The target is the nucleoside diphosphate kinase regulator from Polyangia, possibly a single domain of it: MSSPPIVVSVEDRDRLSRLIEQTATAIAESLEVELDRARVLPSHDVPPNVVVMNSDIEYEDTTTGQRRRVRLVYPSDANTTDGRISVLAPLGCALLGLQVGHEIDWRMPGGVRRLRVLGVTPPARKED

The starting binder is a nanobody: DVQLVESGGGLVHPGGSLRLSCAASGRTSSIYAMGWFRQAPGKDREFVAAIEFILGKTYYADSVQGRFTISRDNDKNSVYLQMNSLKPEDTAVYYCAADIFGASVSRPEDYDYWGRGTQVTVSS

Predicted starting complex, target first:
């Protein structure tokens, strides 16, 4: 299965690369592969509808119609009881760099789930 | 692709202790978290405890906080549940589960693999 390259900001790419260098897990290796082929843009050029670090995401499992809201965070900030998912969790890795309206297939025991990004709220800025 | 085998269940008096073990085999490198759930007769399966494998953060249901401890043996892909100060209401079948996605550690529908369960009975 072929996937298009994800979009990431220069700042996120740099911080994620340091995280990957410090983490010896299979998930970190998968994220490294995605980052190596990513389209890297300056932060001001990343469209606001792209999933970036610390953004809020609404997504739908199109197979079941279930909708979830999560925030994509670095591992030290993760708390899945309040919706902050780690970029080193498989779901977080899959969401990084997608755009609103994009779908991604997720292979599971018992089939494939399709996830569709319904909305992205960029991380808060100083004045917001 | 992942098999989970629980052990350590049994009969114990109130106030006693048990240690449950869950051994994972197969494609264990894909596991993000492992957890314990329990089901009493006529009730829904409820969350007990979980440990995620990135930072080792642990999560507990309120009803077991302070009495149960979840831990992981990195060398063996095994997870343990130390259960202290057991009460009759802890009586249930305890299931080990593995979470691949990382969406939530506390919801059973977010776990992808399940063991067959081990019975814990607390009675005087």
């Amino acid at each position: 299965m072929s996937s298009p390259p994800i979009v990431v900001s220069v700042e996120d790419r740099d911080r994620l690369s340091r995280l990957i260098e410090q983490t010896a897990t299979a998930i970190a290796e998968s994220l490294e592969v995605e980052l190596d082929r990513a389209r890297v843009l300056p932060s001001h050029d990343v469209p606001p509808n792209v999933v970036v670090m610390n953004s809020d995401i609404e997504y739908e499992d199109t197979t079941t119609g279930q909708r979830r809201r999560v925030r994509l965070v670095y591992p030290s900030d993760a708390n899945t009881t309040d919706g902050r998912i780690s970029v080193l969790a498989p779901l977080g890795c899959a969401l990084l760099g997608l755009q609103v309206g994009h779908e991604i297939d997720w292979r599971m025991p018992g089939g494939v789930r399709r996830l569709r990004v319904l909305g992205v709220t960029p991380p808060a800025r100083k004045e917001d | 692709d992942v098999q989970l085998v629980e052990s350590g269940g049994g009969l114990v008096h109130p106030g006693g202790s048990l240690r449950l073990s869950c051994a994972a085999s197969g494609r264990t490198s894909s596991i993000y978290a492992m957890g314990w759930f329990r089901q009493a007769p006529g009730k829904d399966r409820e969350f007990v405890a979980a440990i995620e494998f990135i930072l080792g953060k642990t999560y507990y249901a309120d009803s077991v906080q302070g009495r149960f401890t979840i831990s992981r043996d990195n060398d063996k892909n095994s997870v343990y549940l130390q259960m202290n100060s057991l009460k009759p209401e802890d009586t249930a079948v305890y299931y080990c589960a593995a979470d691949i996605f990382g969406a939530s550690v506390s919801r059973p529908e977010d776990y992808d693999y399940w063991g067959r369960g081990t019975q814990v009975t607390v009675s005087s």

The site on the target has a largely nonpolar region formed by Pro90, Leu91, Trp106, Met108, Pro109 and Leu115, and a more polar stretch from Ser76 to Thr81. The nanobody's CDR3 loop reaches both, and its Asp110 forms a salt bridge with target Arg68. CDR2 meets target Pro75, Thr81 and Leu88, while Tyr32 of CDR1 rests on target Ala89 and Pro90. Residues are numbered sequentially along each chain, not by an antibody scheme. All structures and outcomes here are a model's predictions, and none comes from an experiment.

Trial 1 makes the edit Ala103→Tyr in CDR3, where the alanine lightly brushes target Tyr59, Arg68, Thr80, Ile85 and Leu91. The variant scores below the starting design, and the model cannot place it with confidence. A methyl group with so many neighbors probably leaves too little room for an aromatic ring.

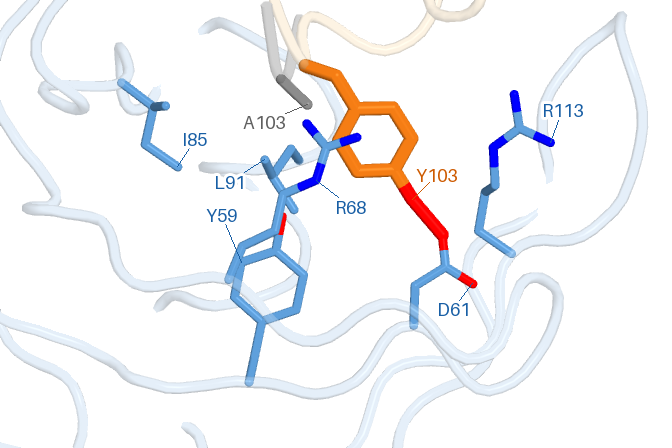
Ala103→Tyr is shown with the old side chain in gray, the new one in orange, and target residues including Tyr59, Arg68 and Ile85 in blue. Dashes in these pictures mark polar contacts in a single prediction; a bond that most other predictions lack is treated as absent in the text.

Trial 2 tries Tyr59→His in the binder's CDR2, replacing a ring that lies against target Thr81. The edit is computed to be unfavorable. No reliable complex emerges, but the smaller, more polar histidine may cover the threonine less well.

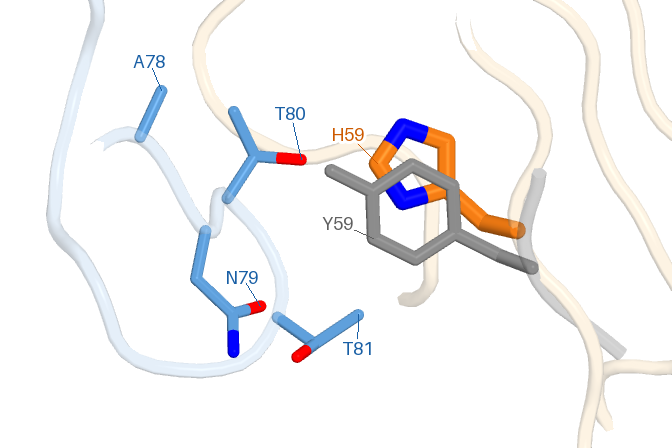
Tyr59→His is shown beside target Ala78, Asn79, Thr80 and Thr81.

Trial 3 introduces Ile100→Leu in CDR3, where the isoleucine only grazes target Pro90. Predicted affinity increases, and this becomes the best design so far. Leu100 rests against target Pro109. Elsewhere, binder Phe101 gains contact with target Pro90, and binder Lys57 hydrogen-bonds to the backbone of target Ser76. Moving the side chain's branch one carbon outward may let the same nonpolar bulk fit the surface better.

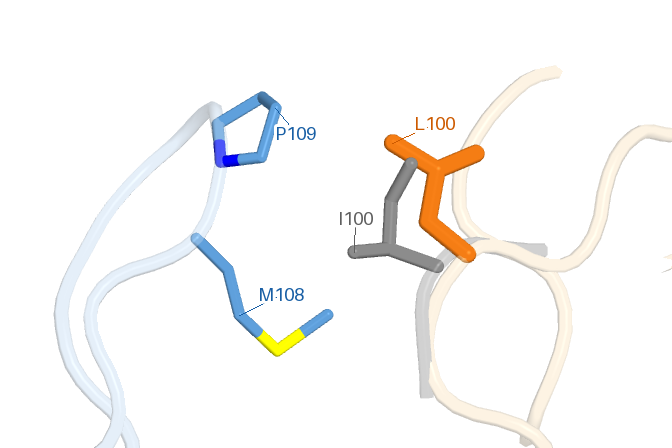
Ile100→Leu appears with target Met108 and Pro109.

Trial 4, with Leu100 carried forward, makes the edit Ile54→Phe in CDR2. The isoleucine sits against target Leu88. This variant comes out far behind in the prediction and has no dependable bound structure. Both side chains are hydrophobic, so the likely difficulty is the size and flat shape of the ring.

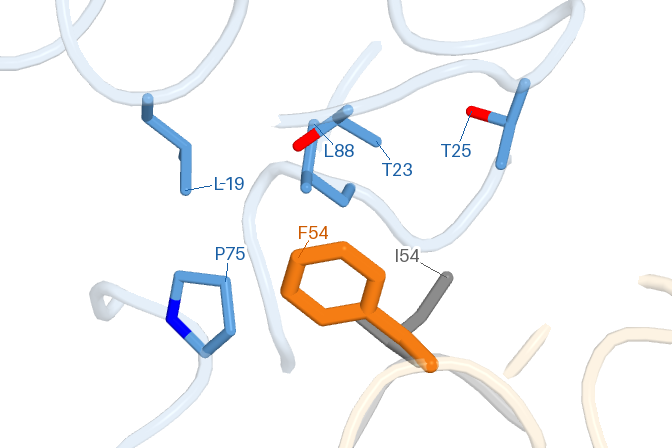
Ile54→Phe is drawn with target Thr25, Pro75 and Leu88.

Trial 5 tests Phe101→Glu in CDR3. The phenylalanine nestles among target Pro90, Leu91, Trp106, Met108, Arg113 and Leu115, and its backbone hydrogen-bonds to that of Leu91. By the model, the variant is far less likely to bind, and its placement is uncertain. Burying a carboxylate among mostly nonpolar groups means stripping away its water, a cost that the nearby arginine apparently cannot repay.

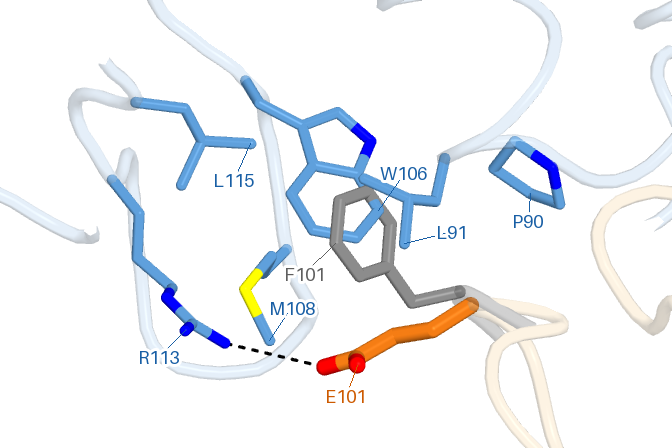
Phe101→Glu is shown among target Leu91, Trp106, Met108 and Arg113.

Trial 6 applies Tyr59→His to the design that carries Leu100. Here the binder's tyrosine hydrogen-bonds to the backbone of target Ala78 and lies along Asn79 and Thr81. Predicted affinity decreases sharply, and the model settles on no convincing complex. The tyrosine makes more contacts than it does in trial 2, which may explain why the same edit costs more.

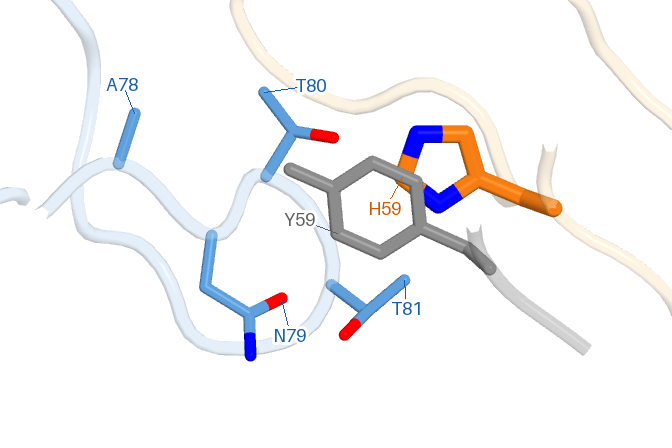
Tyr59→His is seen against the target stretch from Ala78 to Thr81.

Trial 7 makes the edit Phe101→Tyr, adding a hydroxyl to the binder ring that sits among target Leu91, Trp106, Met108 and their neighbors. It scores below the best design so far. There is no trustworthy structure to inspect, but the hydroxyl may crowd the pocket or lack a hydrogen-bond partner there.

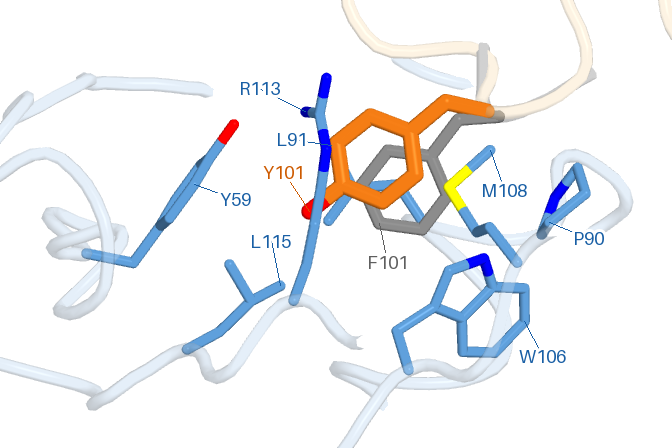
Phe101→Tyr appears with target residues including Tyr59, Leu91, Trp106 and Leu115.

Trial 8 tries Tyr59→Phe, taking the hydroxyl off the binder residue that bonds to target Ala78 and touches Asn79 and Thr81. The variant comes out behind in the prediction. Phe59 lacks the hydrogen bond and only skims target Asn79 and Thr80, which suggests that the hydroxyl helps hold the ring against this polar stretch.

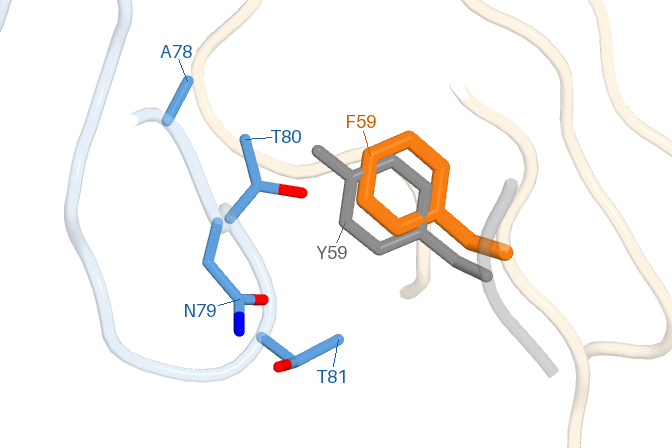
Tyr59→Phe is drawn beside target Ala78, Asn79, Thr80 and Thr81.

Trial 9 introduces Arg107→Tyr in CDR3, where the arginine lies close to another positive charge, target Arg68. The edit is computed to be unfavorable. Tyr107 makes only glancing contact with Arg68. Removing an apparent repulsion brings no benefit here, and the contacts do not explain why.

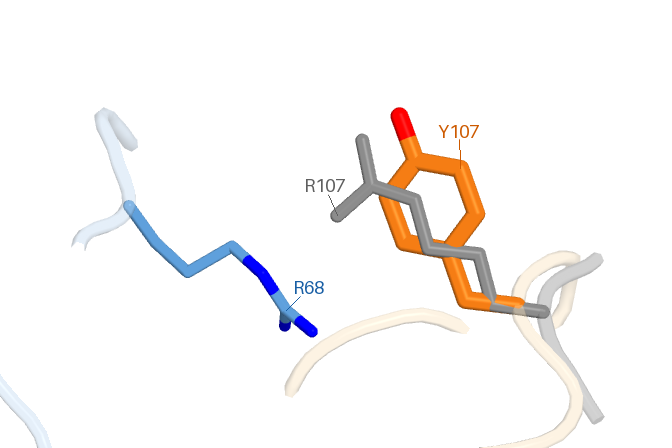
Arg107→Tyr is shown with target Arg68.

Trial 10 makes the edit Tyr113→Phe in the binder's CDR3, where the tyrosine leans on target Pro109. The variant comes out ahead in the prediction, so Phe113 joins Leu100 in the best design so far. The ring still meets Pro109, which binder Arg27 now touches too, and binder Asp112 gains contact with target Met108. Aromatic rings pack well against proline without needing a hydroxyl, and dropping it may let neighboring residues settle closer.

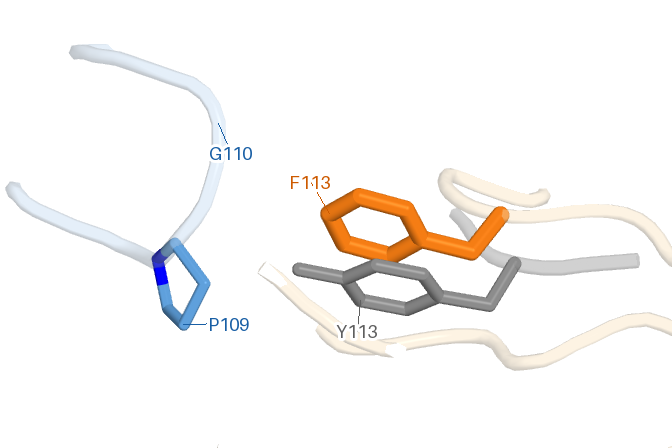
Tyr113→Phe appears beside target Pro109 and Gly110.

Trial 11 tests Phe101→Leu. In the current design, this binder ring contacts target Pro90, Leu91, Trp106, Arg113 and Leu115. Predicted affinity decreases by a large margin. Leu101 keeps the backbone hydrogen bond to Leu91 and touches target Leu91, Trp106 and Met108, but no longer Pro90, Arg113 or Leu115. Being hydrophobic seems insufficient when the side chain cannot span the pocket.

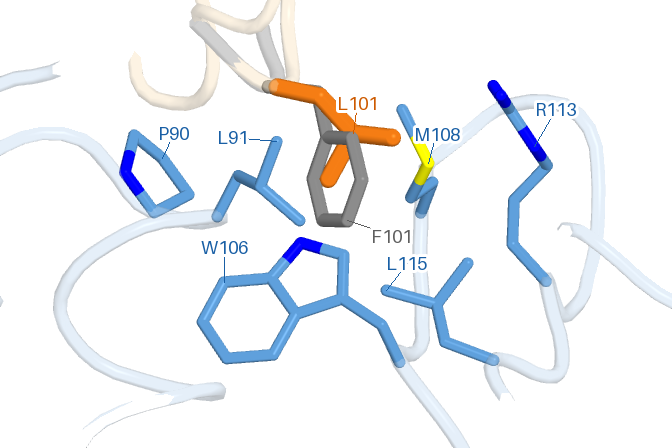
Phe101→Leu is shown among target Pro90, Leu91, Trp106, Met108, Arg113 and Leu115.

Trial 12 tries Gly102→Glu in CDR3, where the glycine is in faint contact with target Thr80, Ile85, Ala89 and Leu91. The variant scores far below the best design so far and cannot be positioned reliably. A long, charged side chain probably has neither room nor a partner here, and the loop may also depend on glycine's backbone flexibility.

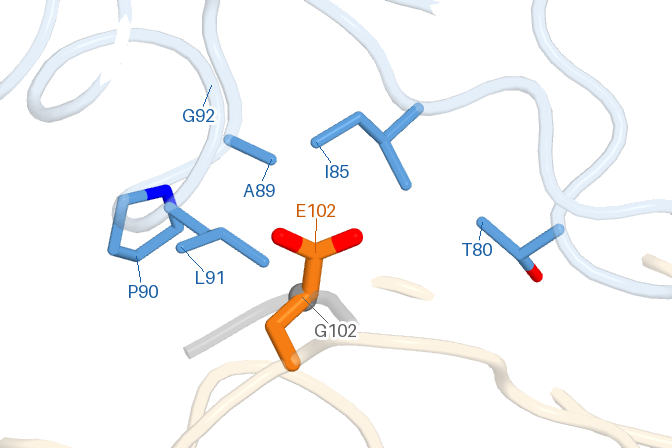
Gly102→Glu is drawn with target Thr80, Ile85, Ala89 and Leu91.

Trial 13 introduces Ser104→Asn in CDR3, where the serine just reaches target Thr80. By the model, this variant is more likely to bind, and Asn104 is carried forward with Leu100 and Phe113. The asparagine hydrogen-bonds to the backbone of Thr80, plausibly because its longer side chain spans a gap that serine cannot. Binder Tyr59 also picks up contact with target Thr81, while binder Lys57 trades a hydrogen bond to the backbone of target Ala78 for contact with Asn79.

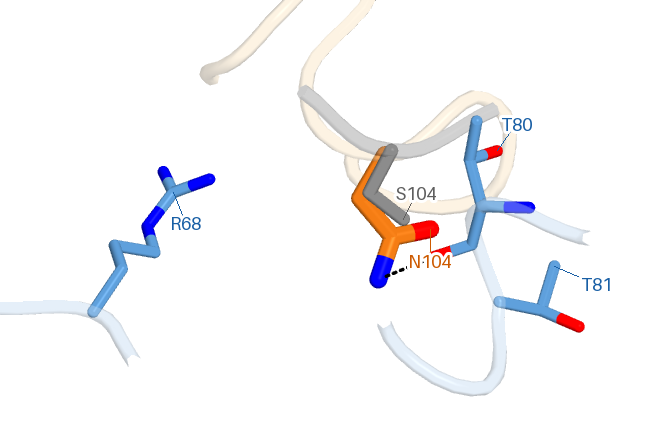
Ser104→Asn appears with target Arg68, Thr80 and Thr81.

Trial 14 makes the edit Lys57→Asp in CDR2, where the lysine lies along target Asn79. The edit is computed to be strongly unfavorable. Asp57 hardly reaches target Pro75 and Ala78, and binder Ile54 and Leu55 lose their contacts with target Pro75 and Ser76, respectively. The loop seems to loosen, although the effects of shortening the side chain and reversing its charge cannot be separated.

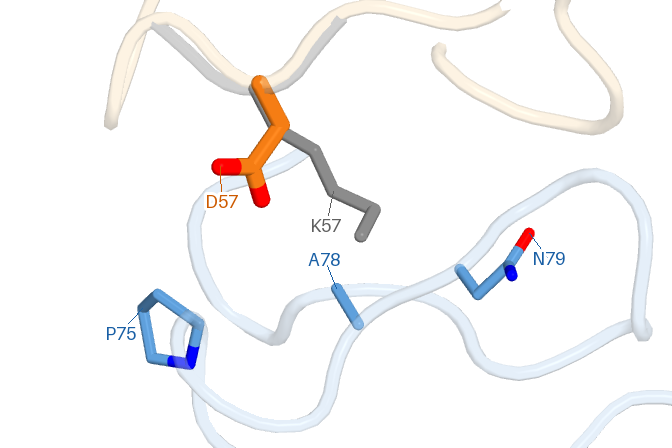
Lys57→Asp is shown near target Pro75, Ala78 and Asn79.

Trial 15 tests Phe101→Asp, replacing the binder ring enclosed by target Pro90, Leu91, Trp106, Met108, Arg113 and Leu115. The variant falls far behind in the prediction, with no credible bound arrangement. Aspartate probably combines the drawbacks inferred for glutamate and leucine, burying a charge while leaving much of the pocket empty.

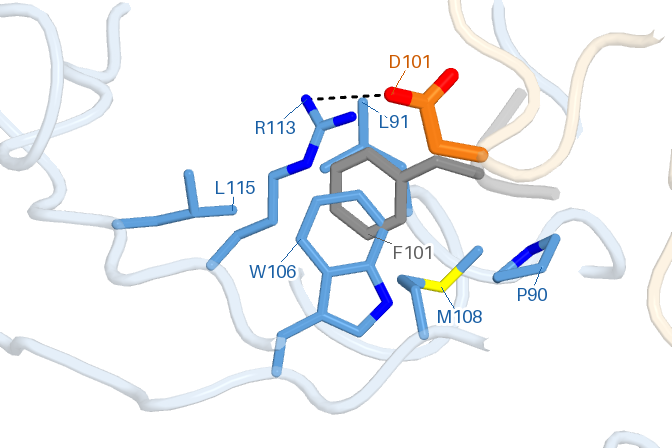
Phe101→Asp is drawn among target Leu91, Trp106, Met108 and Arg113.

Trial 16 tries Phe113→Trp, enlarging the binder ring that rests on target Pro109. It scores below the best design so far. Trp113 keeps that contact, but binder Arg27 loses its own with the proline. The bulkier ring may displace a neighbor while adding little itself.

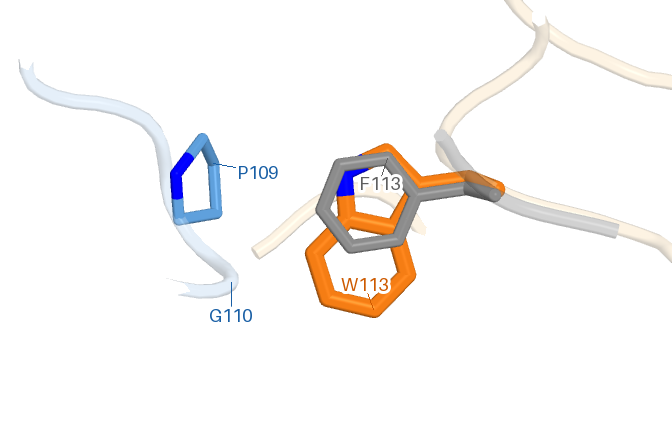
Phe113→Trp appears beside target Pro109 and Gly110.

Trial 17 introduces Tyr59→Trp in CDR2, where the tyrosine now lies against target Asn79 and Thr81. Predicted affinity decreases greatly. Trp59 hydrogen-bonds to Asn79, and the backbone of binder Ala103 gains a bond to target Thr80, but binder Asn104 loses its bond to that residue's backbone. The larger ring may shift the fit along this stretch at a cost that the new bonds do not cover.

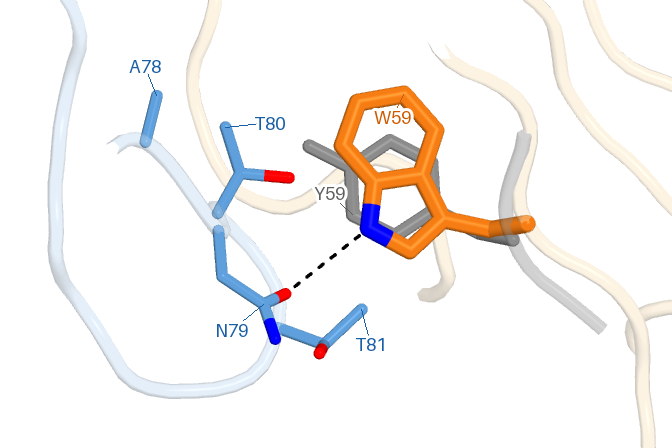
Tyr59→Trp is shown with target Ala78, Asn79, Thr80 and Thr81.

The best design overall comes from trial 13 and combines Ile100→Leu, Ser104→Asn and Tyr113→Phe. It scores far above the start, and the model has moderate confidence in its interface.

Its sequence is: DVQLVESGGGLVHPGGSLRLSCAASGRTSSIYAMGWFRQAPGKDREFVAAIEFILGKTYYADSVQGRFTISRDNDKNSVYLQMNSLKPEDTAVYYCAADLFGANVSRPEDYDFWGRGTQVTVSS

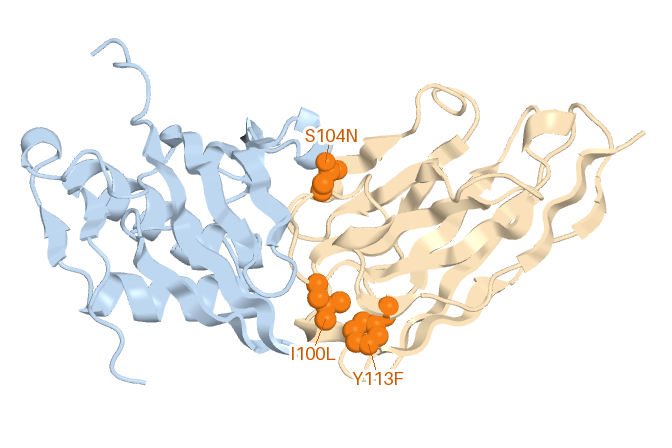
The whole final complex is shown with the target in pale blue, the binder in pale orange, and the side chains that differ from the start as orange spheres.

Against this target, the predictions favor a binder anchored by Phe101, with its ring in the pocket around target Leu91 and Trp106 and its backbone bonded to Leu91. Nearby, target Pro109 is best served by nonpolar side chains of the right shape, namely leucine at binder position 100 and phenylalanine at 113. Along the target's polar stretch, the preferred binder residues are Asn104, which reaches the backbone of Thr80, the long, positive Lys57, and Tyr59 with both its ring and its hydroxyl. Binder Ile54 suits target Pro75 and Leu88. Binder Asp110 and Asp112 form modelled salt bridges with target Arg68 and Arg113, respectively, though no trial tests their worth.

The predictions disfavor a charge, a smaller side chain or an added hydroxyl at binder position 101, and bulkier rings at 54, 59 and 113. They also favor keeping Arg107 over a tyrosine despite the neighboring positive charge, and leaving Gly102 and Ala103 small where CDR3 runs close to the target.